Target, NAD(P)H-nitrite reductase from Halanaerobiales (possibly a single domain): MKNNLCPQCDNLGRDINYTTVDSLVEKEIEGKKYSVCLTENCEVVYFNNLAIYETTDLRVQVWFKEDSTEDSPICYCSKLTRKEIKQAVAKGYNTVEEIREYTTKKLTGHCLTENPLGECCHQALQEEIAKQQ

Starting design, a 78-residue minibinder: LSLFERVTMGLSDYQLENIYNSIEYRIEEEGGLSEAQIRAVVKELVGLFFYDASDEEVQILADEFYPRVMERMRRKNQ

Predicted structure:
Amino acid sequence: MKNNLCPQCDNLGRDINYTTVDSLVEKEIEGKKYSVCLTENCEVVYFNNLAIYETTDLRVQVWFKEDSTEDSPICYCSKLTRKEIKQAVAKGYNTVEEIREYTTKKLTGHCLTENPLGECCHQALQEEIAKQQ
Amino acid sequence: LSLFERVTMGLSDYQLENIYNSIEYRIEEEGGLSEAQIRAVVKELVGLFFYDASDEEVQILADEFYPRVMERMRRKNQ
């Protein structure tokens, strides 16, 4: 556990799949075991004993980081953005299913290599919808 | 314990569900895949998820995942 603390903010990171890190960091990465920093106002995204990669090192915005914009995807594999969710909520749509139907954006099974957490965006979509209401 | 059992015991339910969902969404998005093509998708994604596994280990895991993926997809279509 002691090597799982973010070197910048000292919060506990979460284990992250190597394939995700390797897919999203625009640099040659070092080592196989990584943690992701989940802290909103921290620029560190991925880290291990050998390396630190920050939001500016990734080829995509990280939706839960403070420097992300309205153009950030919330669902990366379908490219469904915060802005699009805001627009759908403003029209009265308030479930993941309704928003996908309205935007015609559906899952494609590429989350491991496209999502910064390497996982299904369902929870992130639910949380974003709630924030916009 | 088999390789599949050892590997999946080390995963949370959430992690395992993420593997299944990724494979199933890929199969659904492609549409109209033959059995051989579905097995290739399963093997591809298993290799990406289990990046440290040898090719032999990936094949063994893919052969275990395939019937489970197919059963899950059958239930969804009921």
């Amino acid at each position: 556990m002691k090597n799982n603390l973010c070197p910048q903010c000292d919060n506990l990171g979460r284990d992250i799949n190597y394939t995700t890190v390797d897919s999203l960091v625009e640099k040659e990465i070092e080592g196989k075991k990584y943690s992701v920093c989940l802290t909103e106002n921290c620029e560190v995204v991925y880290f291990n004993n050998l390396a630190i990669y920050e939001t500016t090192d990734l080829r995509v915005q990280v939706w839960f980081k403070e420097d992300s914009t309205e153009d950030s995807p919330i669902c990366y594999c379908s490219k469904l953005t915060r802005k699009e969710i805001k627009q759908a909520v403003a029209k009265g749509y308030n479930t993941v299913e309704e928003i996908r139907e309205y935007t015609t954006k559906k899952l494609t099974g590429h989350c491991l290599t496209e999502n910064p957490l390497g996982e299904c965006c369902h929870q992130a979509l639910q949380e974003e919808i709630a924030k916009q209401q | 314990l088999s390789l599949f059992e050892r590997v999946t015991m080390g995963l949370s339910d959430y992690q395992l569900e993420n593997i299944y969902n990724s494979i199933e969404y890929r199969i659904e998005e492609e549409g109209g895949l033959s059995e051989a093509q579905i097995r290739a998708v399963v093997k591809e994604l298993v290799g990406l998820f289990f990046y440290d596994a040898s090719d032999e280990e990936v094949q063994i895991l893919a052969d275990e995942f395939y019937p489970r993926v197919m059963e899950r997809m059958r239930r969804k279509n009921q």

The site consists mostly of loops. Binder helix 2 lies along target residues L107 to C120: its Y14 hydrogen-bonds to E119, its N18 to the backbone of G118 and C120, and its R26 to H110, while its Y25 and E29 rest against the L107–G109 stretch. In binder helix 3, the L48 and F49 backbones bond to target T19 and N17 respectively, and F49 also meets target L112. Binder Y51, in a loop, sits against target N17 and Y18. All structures and binding effects here are computed, and none has been tested experimentally.

The first candidate, the E29D/F49V mutant, is predicted to bind far less avidly than the start, which remains the working design. Binder E29 originally touches target T108, and F49 covers target L112. Both replacements are shorter and may fail to reach, but the candidate cannot be placed reliably on the target, and neither substitution can be singled out.

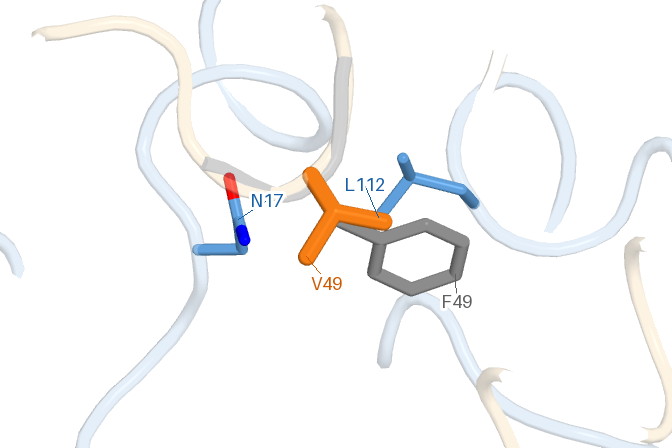
F49V near target N17 and L112, overlaid on the earlier pose, with the old side chain gray, the new one orange and target residues blue. The close-ups each come from a single predicted structure, whose polar contacts are dashed; some don't hold up in repeat predictions, and the text doesn't count them.

Relative to the working design, S22N with Y25H strengthens the predicted association. In helix 2, S22 only grazes target G109, whereas the longer N22 hydrogen-bonds to the target backbone at L112 and G118. An amide suits exposed backbone because it both donates and accepts hydrogen bonds. H25 stays against target L107 and exchanges G109 for C120. Binder Y14 and R26 gain bonds to target R14 and G109 respectively, although binder N18 loses its bond to C120. Both substitutions are carried forward and share the credit.

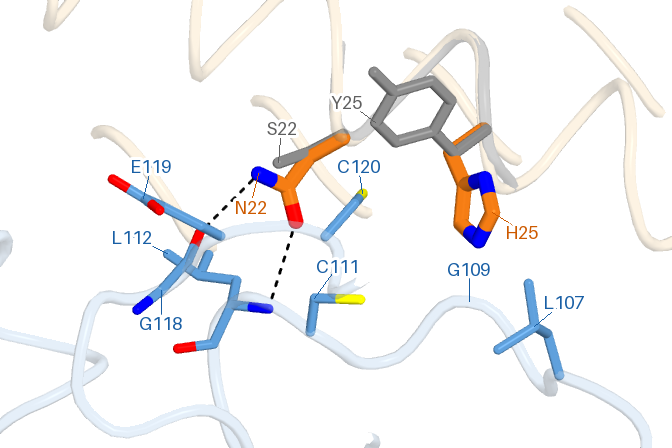
S22N and Y25H among target L107, L112, G118 and C120, with the old binder overlaid on the new pose.

E30R merits a look because it is expected to impair binding severely. Binder E30, in helix 2, has no persistent target contact, and the candidate yields no dependable pose. The charge reversal may matter, but the contacts do not explain the result.

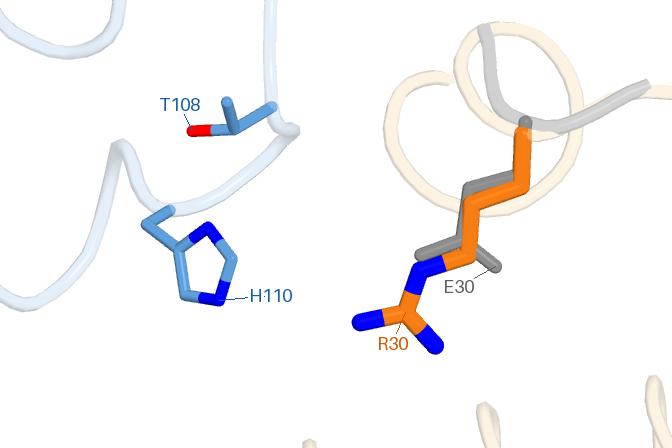
E30R near target T108 and H110, overlaid on the earlier pose.

In terms of predicted binding, N18L is a large step backward from the working design. Binder N18 bonds to the backbone of target G118 and lies against E119. Leucine is similar in size but has no polar group, so it probably leaves that backbone without a partner, although the candidate's placement is uncertain.

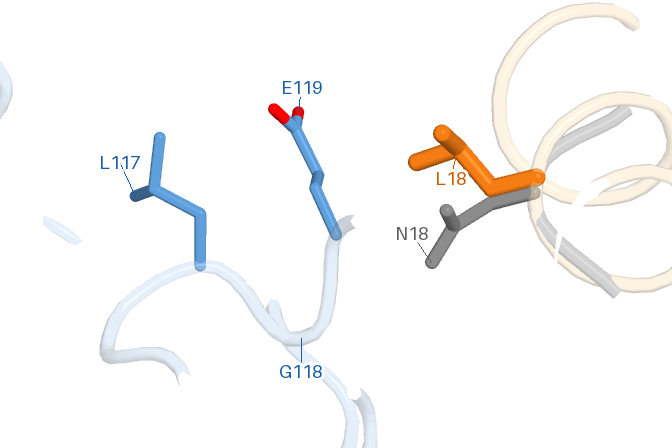
N18L near target L117, G118 and E119, overlaid on the earlier pose.

When H25M and Y51E are applied, modeled binding weakens sharply. M25 keeps the histidine's contacts and adds target G109 and C111. E51 still meets target Y18 but leaves K32, which forms a salt bridge with binder D52. The added contacts do not bring a better prediction, and the loss cannot be assigned to either substitution.

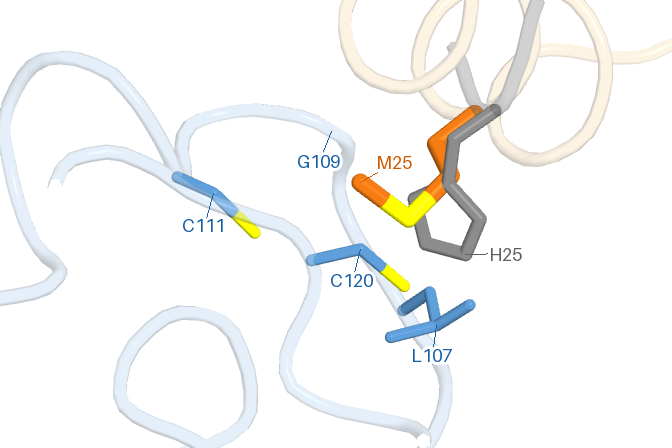
H25M among target L107, G109, C111 and C120.

The N18S/Y51H candidate is classed as strongly affinity-reducing in the prediction. Binder S18 only brushes target N17 and G118, without the asparagine's backbone bond, while H51 keeps target Y18 and loses K32. A serine too short to reach the loop is a plausible cause, though the histidine may contribute.

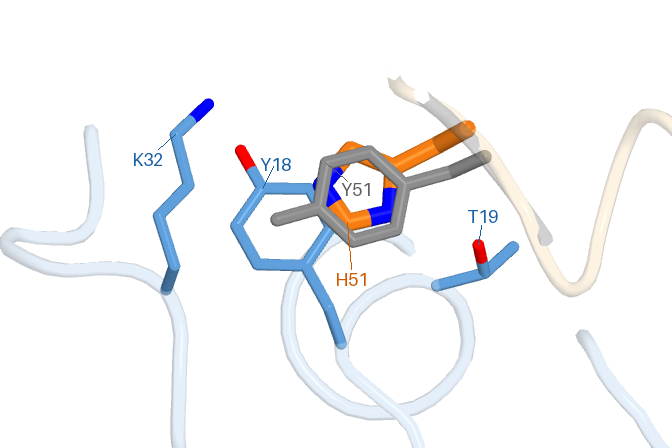
Y51H beside target Y18, T19 and K32.

The N18S/F49Y mutant is expected to bind far less avidly than the working design. Y49 reproduces the phenylalanine's contacts with target N17 and L112, but binder S18 makes no lasting contact. Binder Y14 also parts from target R14, and N22 loses its bond to target L112. Every candidate lacking binder N18 has fared badly, which suggests that its amide helps seat helix 2.

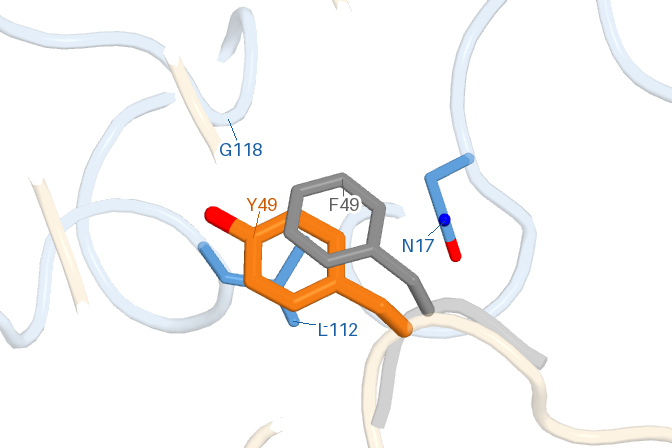
F49Y beside target N17, L112 and G118.

Compared with the working design, E29A strengthens the computed association. In helix 2, E29 lies against target L107, whereas A29 settles against T108. Binder N22 gains packing with target L112, and Y14 loses packing with target E119. A small, helix-favoring methyl group may fit this edge of the site more comfortably than a long, charged side chain. E29A joins the working design.

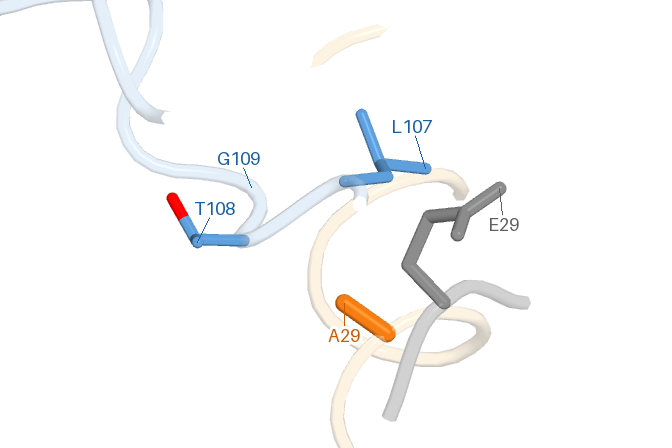
E29A beside target L107, T108 and G109.

R26N is of interest because it greatly impairs predicted binding. Like the arginine, N26 bonds to the backbone of target G109 and rests against that residue, but it no longer touches H110. The long arginine side chain appears to supply reach from helix 2 that asparagine lacks.

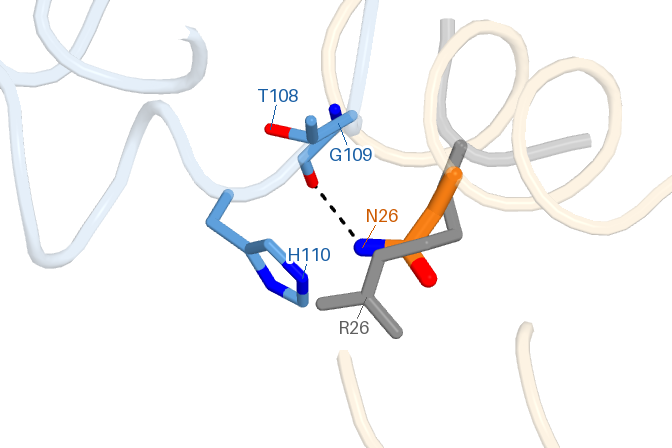
R26N beside target T108, G109 and H110.

For modeled binding, Q15E with N22S is a step back from the working design. Binder Q15 only skims target D15, and E15 puts a like charge next to it. S22 gives up the bonds to the target L112 and G118 backbone, retaining just a glancing contact with G109. Repulsion and lost hydrogen bonds could each contribute.

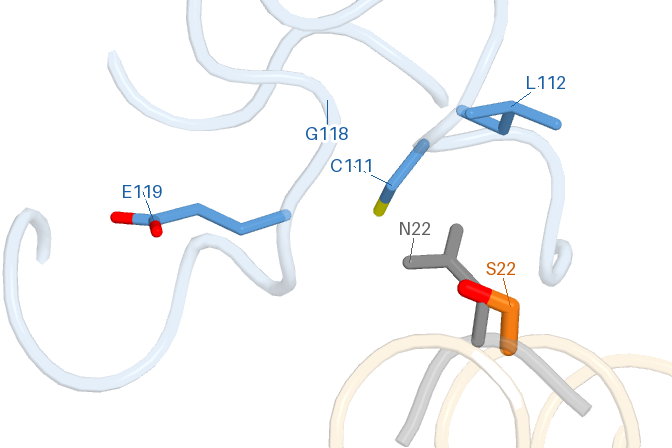
N22S among target C111, L112, G118 and E119.

With A29Y and D52Q applied, the hold on the target is expected to weaken. Y29 spreads beyond target T108 to L107 and G109, while neutral Q52 forfeits the salt bridge between the binder loop and target K32. Either the added bulk or the missing charge could be responsible.

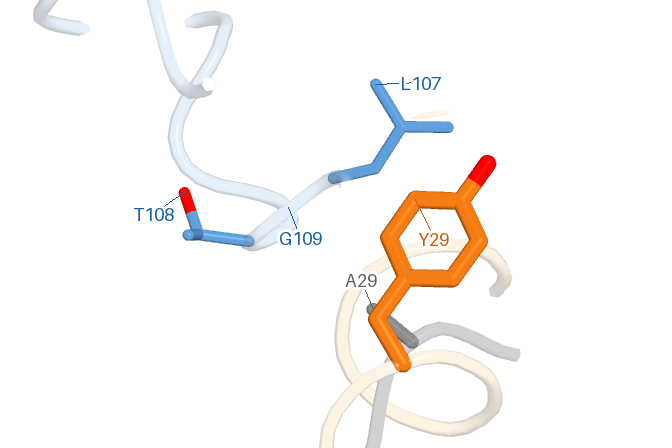
A29Y beside target L107, T108 and G109.

For the R26S candidate, the predicted classification is affinity-reducing. S26 preserves the bond to the target G109 backbone but loses the packing against G109 and H110. This again suggests that the hydrogen bond alone is insufficient, although the contacts do not explain why serine costs less than asparagine.

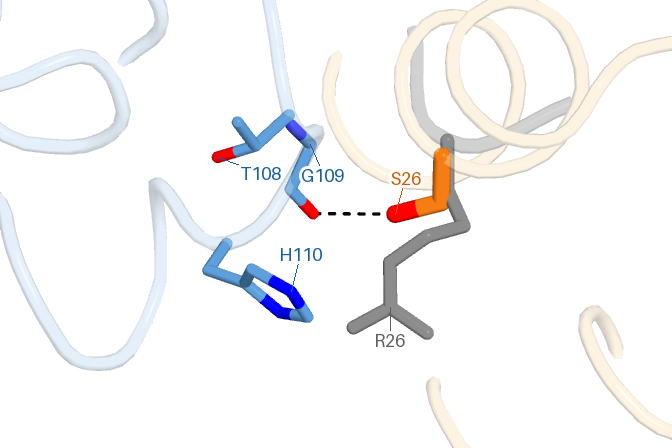
R26S beside target T108, G109 and H110.

The F49M mutant is predicted to bind about as well as the working design. M49 keeps both the backbone bond to target N17 and the contact with L112, so a flexible hydrophobic side chain seems able to stand in for the ring in helix 3. The working design retains F49.

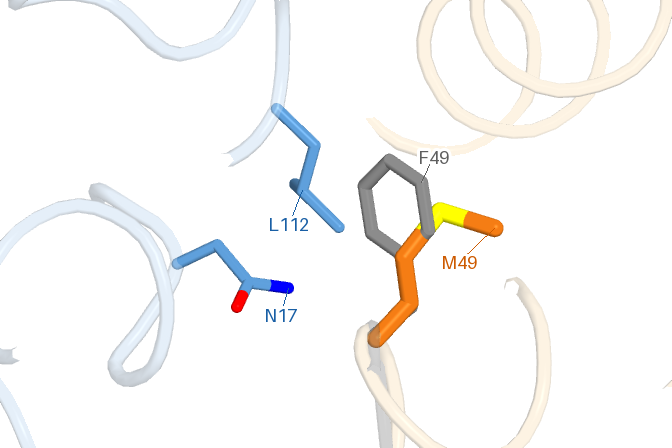
F49M beside target N17 and L112.

Relative to the working design, Y51V tightens the modeled association. Both loop residues lie against target Y18, and nearby binder F49 trades its backbone bond to target N17 for packing. Compact, nonpolar valine may let the loop settle more favorably, though these small shifts do not clearly account for the gain. Y51V is carried forward.

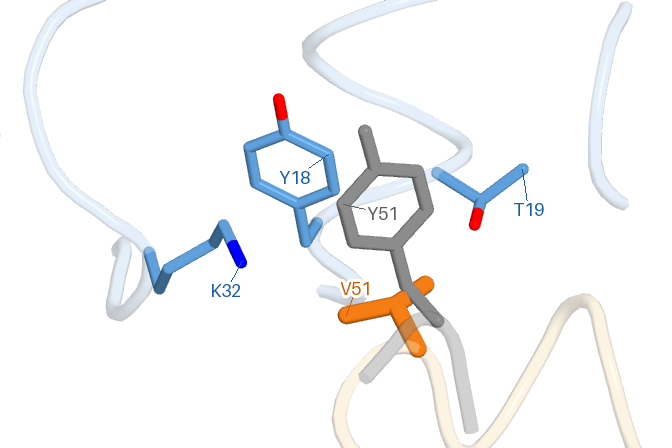
Y51V beside target Y18, T19 and K32.

A29H deserves attention because it is computed to impair binding severely. H29 keeps the alanine's contacts with target L107 and T108 and even adds a hydrogen bond to the L107 backbone. The contacts therefore offer no explanation, but crowding or partial burial of a polar ring may outweigh the new bond.

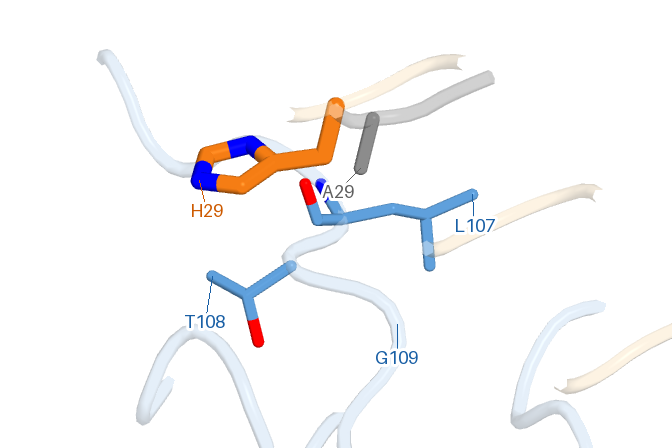
A29H beside target L107, T108 and G109.

In terms of expected binding, Y14K with F49M is a major step backward. In the working design, binder Y14 bonds to target R14 and E119 and lies along R14, while F49 meets target N17 and L112. The candidate has no trustworthy pose. Since F49M alone was neutral in a closely related design, the lysine is the likelier cause: it removes the ring and would put a positive charge near target R14.

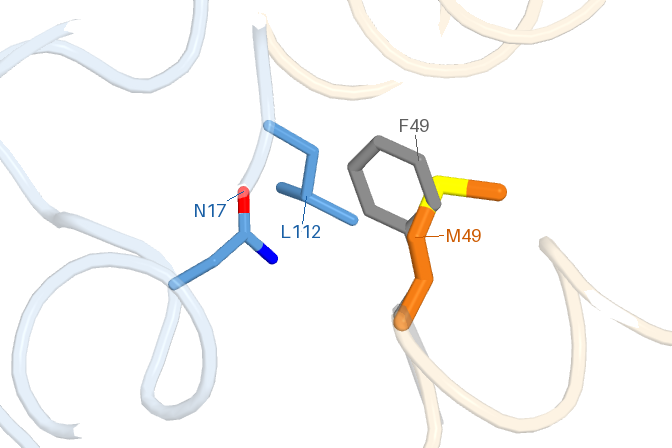
F49M near target N17 and L112, overlaid on the earlier pose.

The highest-ranked design carries S22N, Y25H, E29A and Y51V. It is predicted to bind far better than the start, and its interface is modeled with confidence.

Final design: LSLFERVTMGLSDYQLENIYNNIEHRIEAEGGLSEAQIRAVVKELVGLFFVDASDEEVQILADEFYPRVMERMRRKNQ

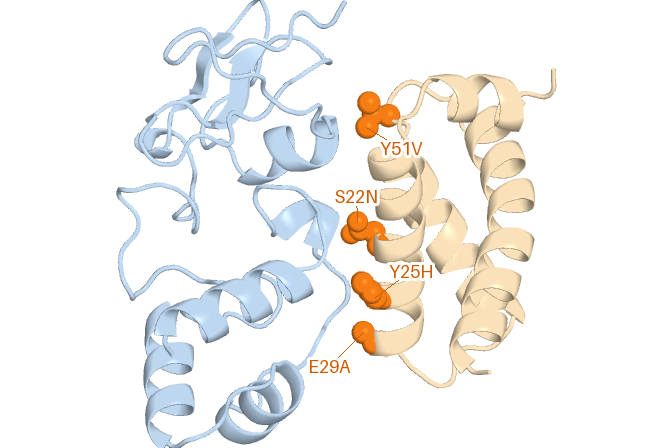
The final complex, with the target pale blue, the binder pale orange and the side chains that differ from the start as orange spheres.

The predictions favor a binder whose helix 2 offers polar side chains to the target's exposed backbone. Asparagine at binder position 18 serves target G118, and asparagine at 22 serves L112 and G118. Around these, the preferred binder residues are tyrosine at 14 for target R14 and E119, histidine at 25 against target L107 and C120 (introduced only together with N22), and arginine at 26, long enough to span target G109 and H110. Alanine does best at binder position 29.

Beyond that helix, the predictions favor hydrophobic side chains: binder L48 against target T19 and L112, phenylalanine or methionine at 49 against target L112, and valine at 51 against target Y18. Binder D52 adds a salt bridge to target K32. Candidates fare worse when they replace either asparagine, shorten R26, put a ring at 29 or arginine at 30, or bring like charges near target R14 or D15, although several of these substitutions were examined only in pairs.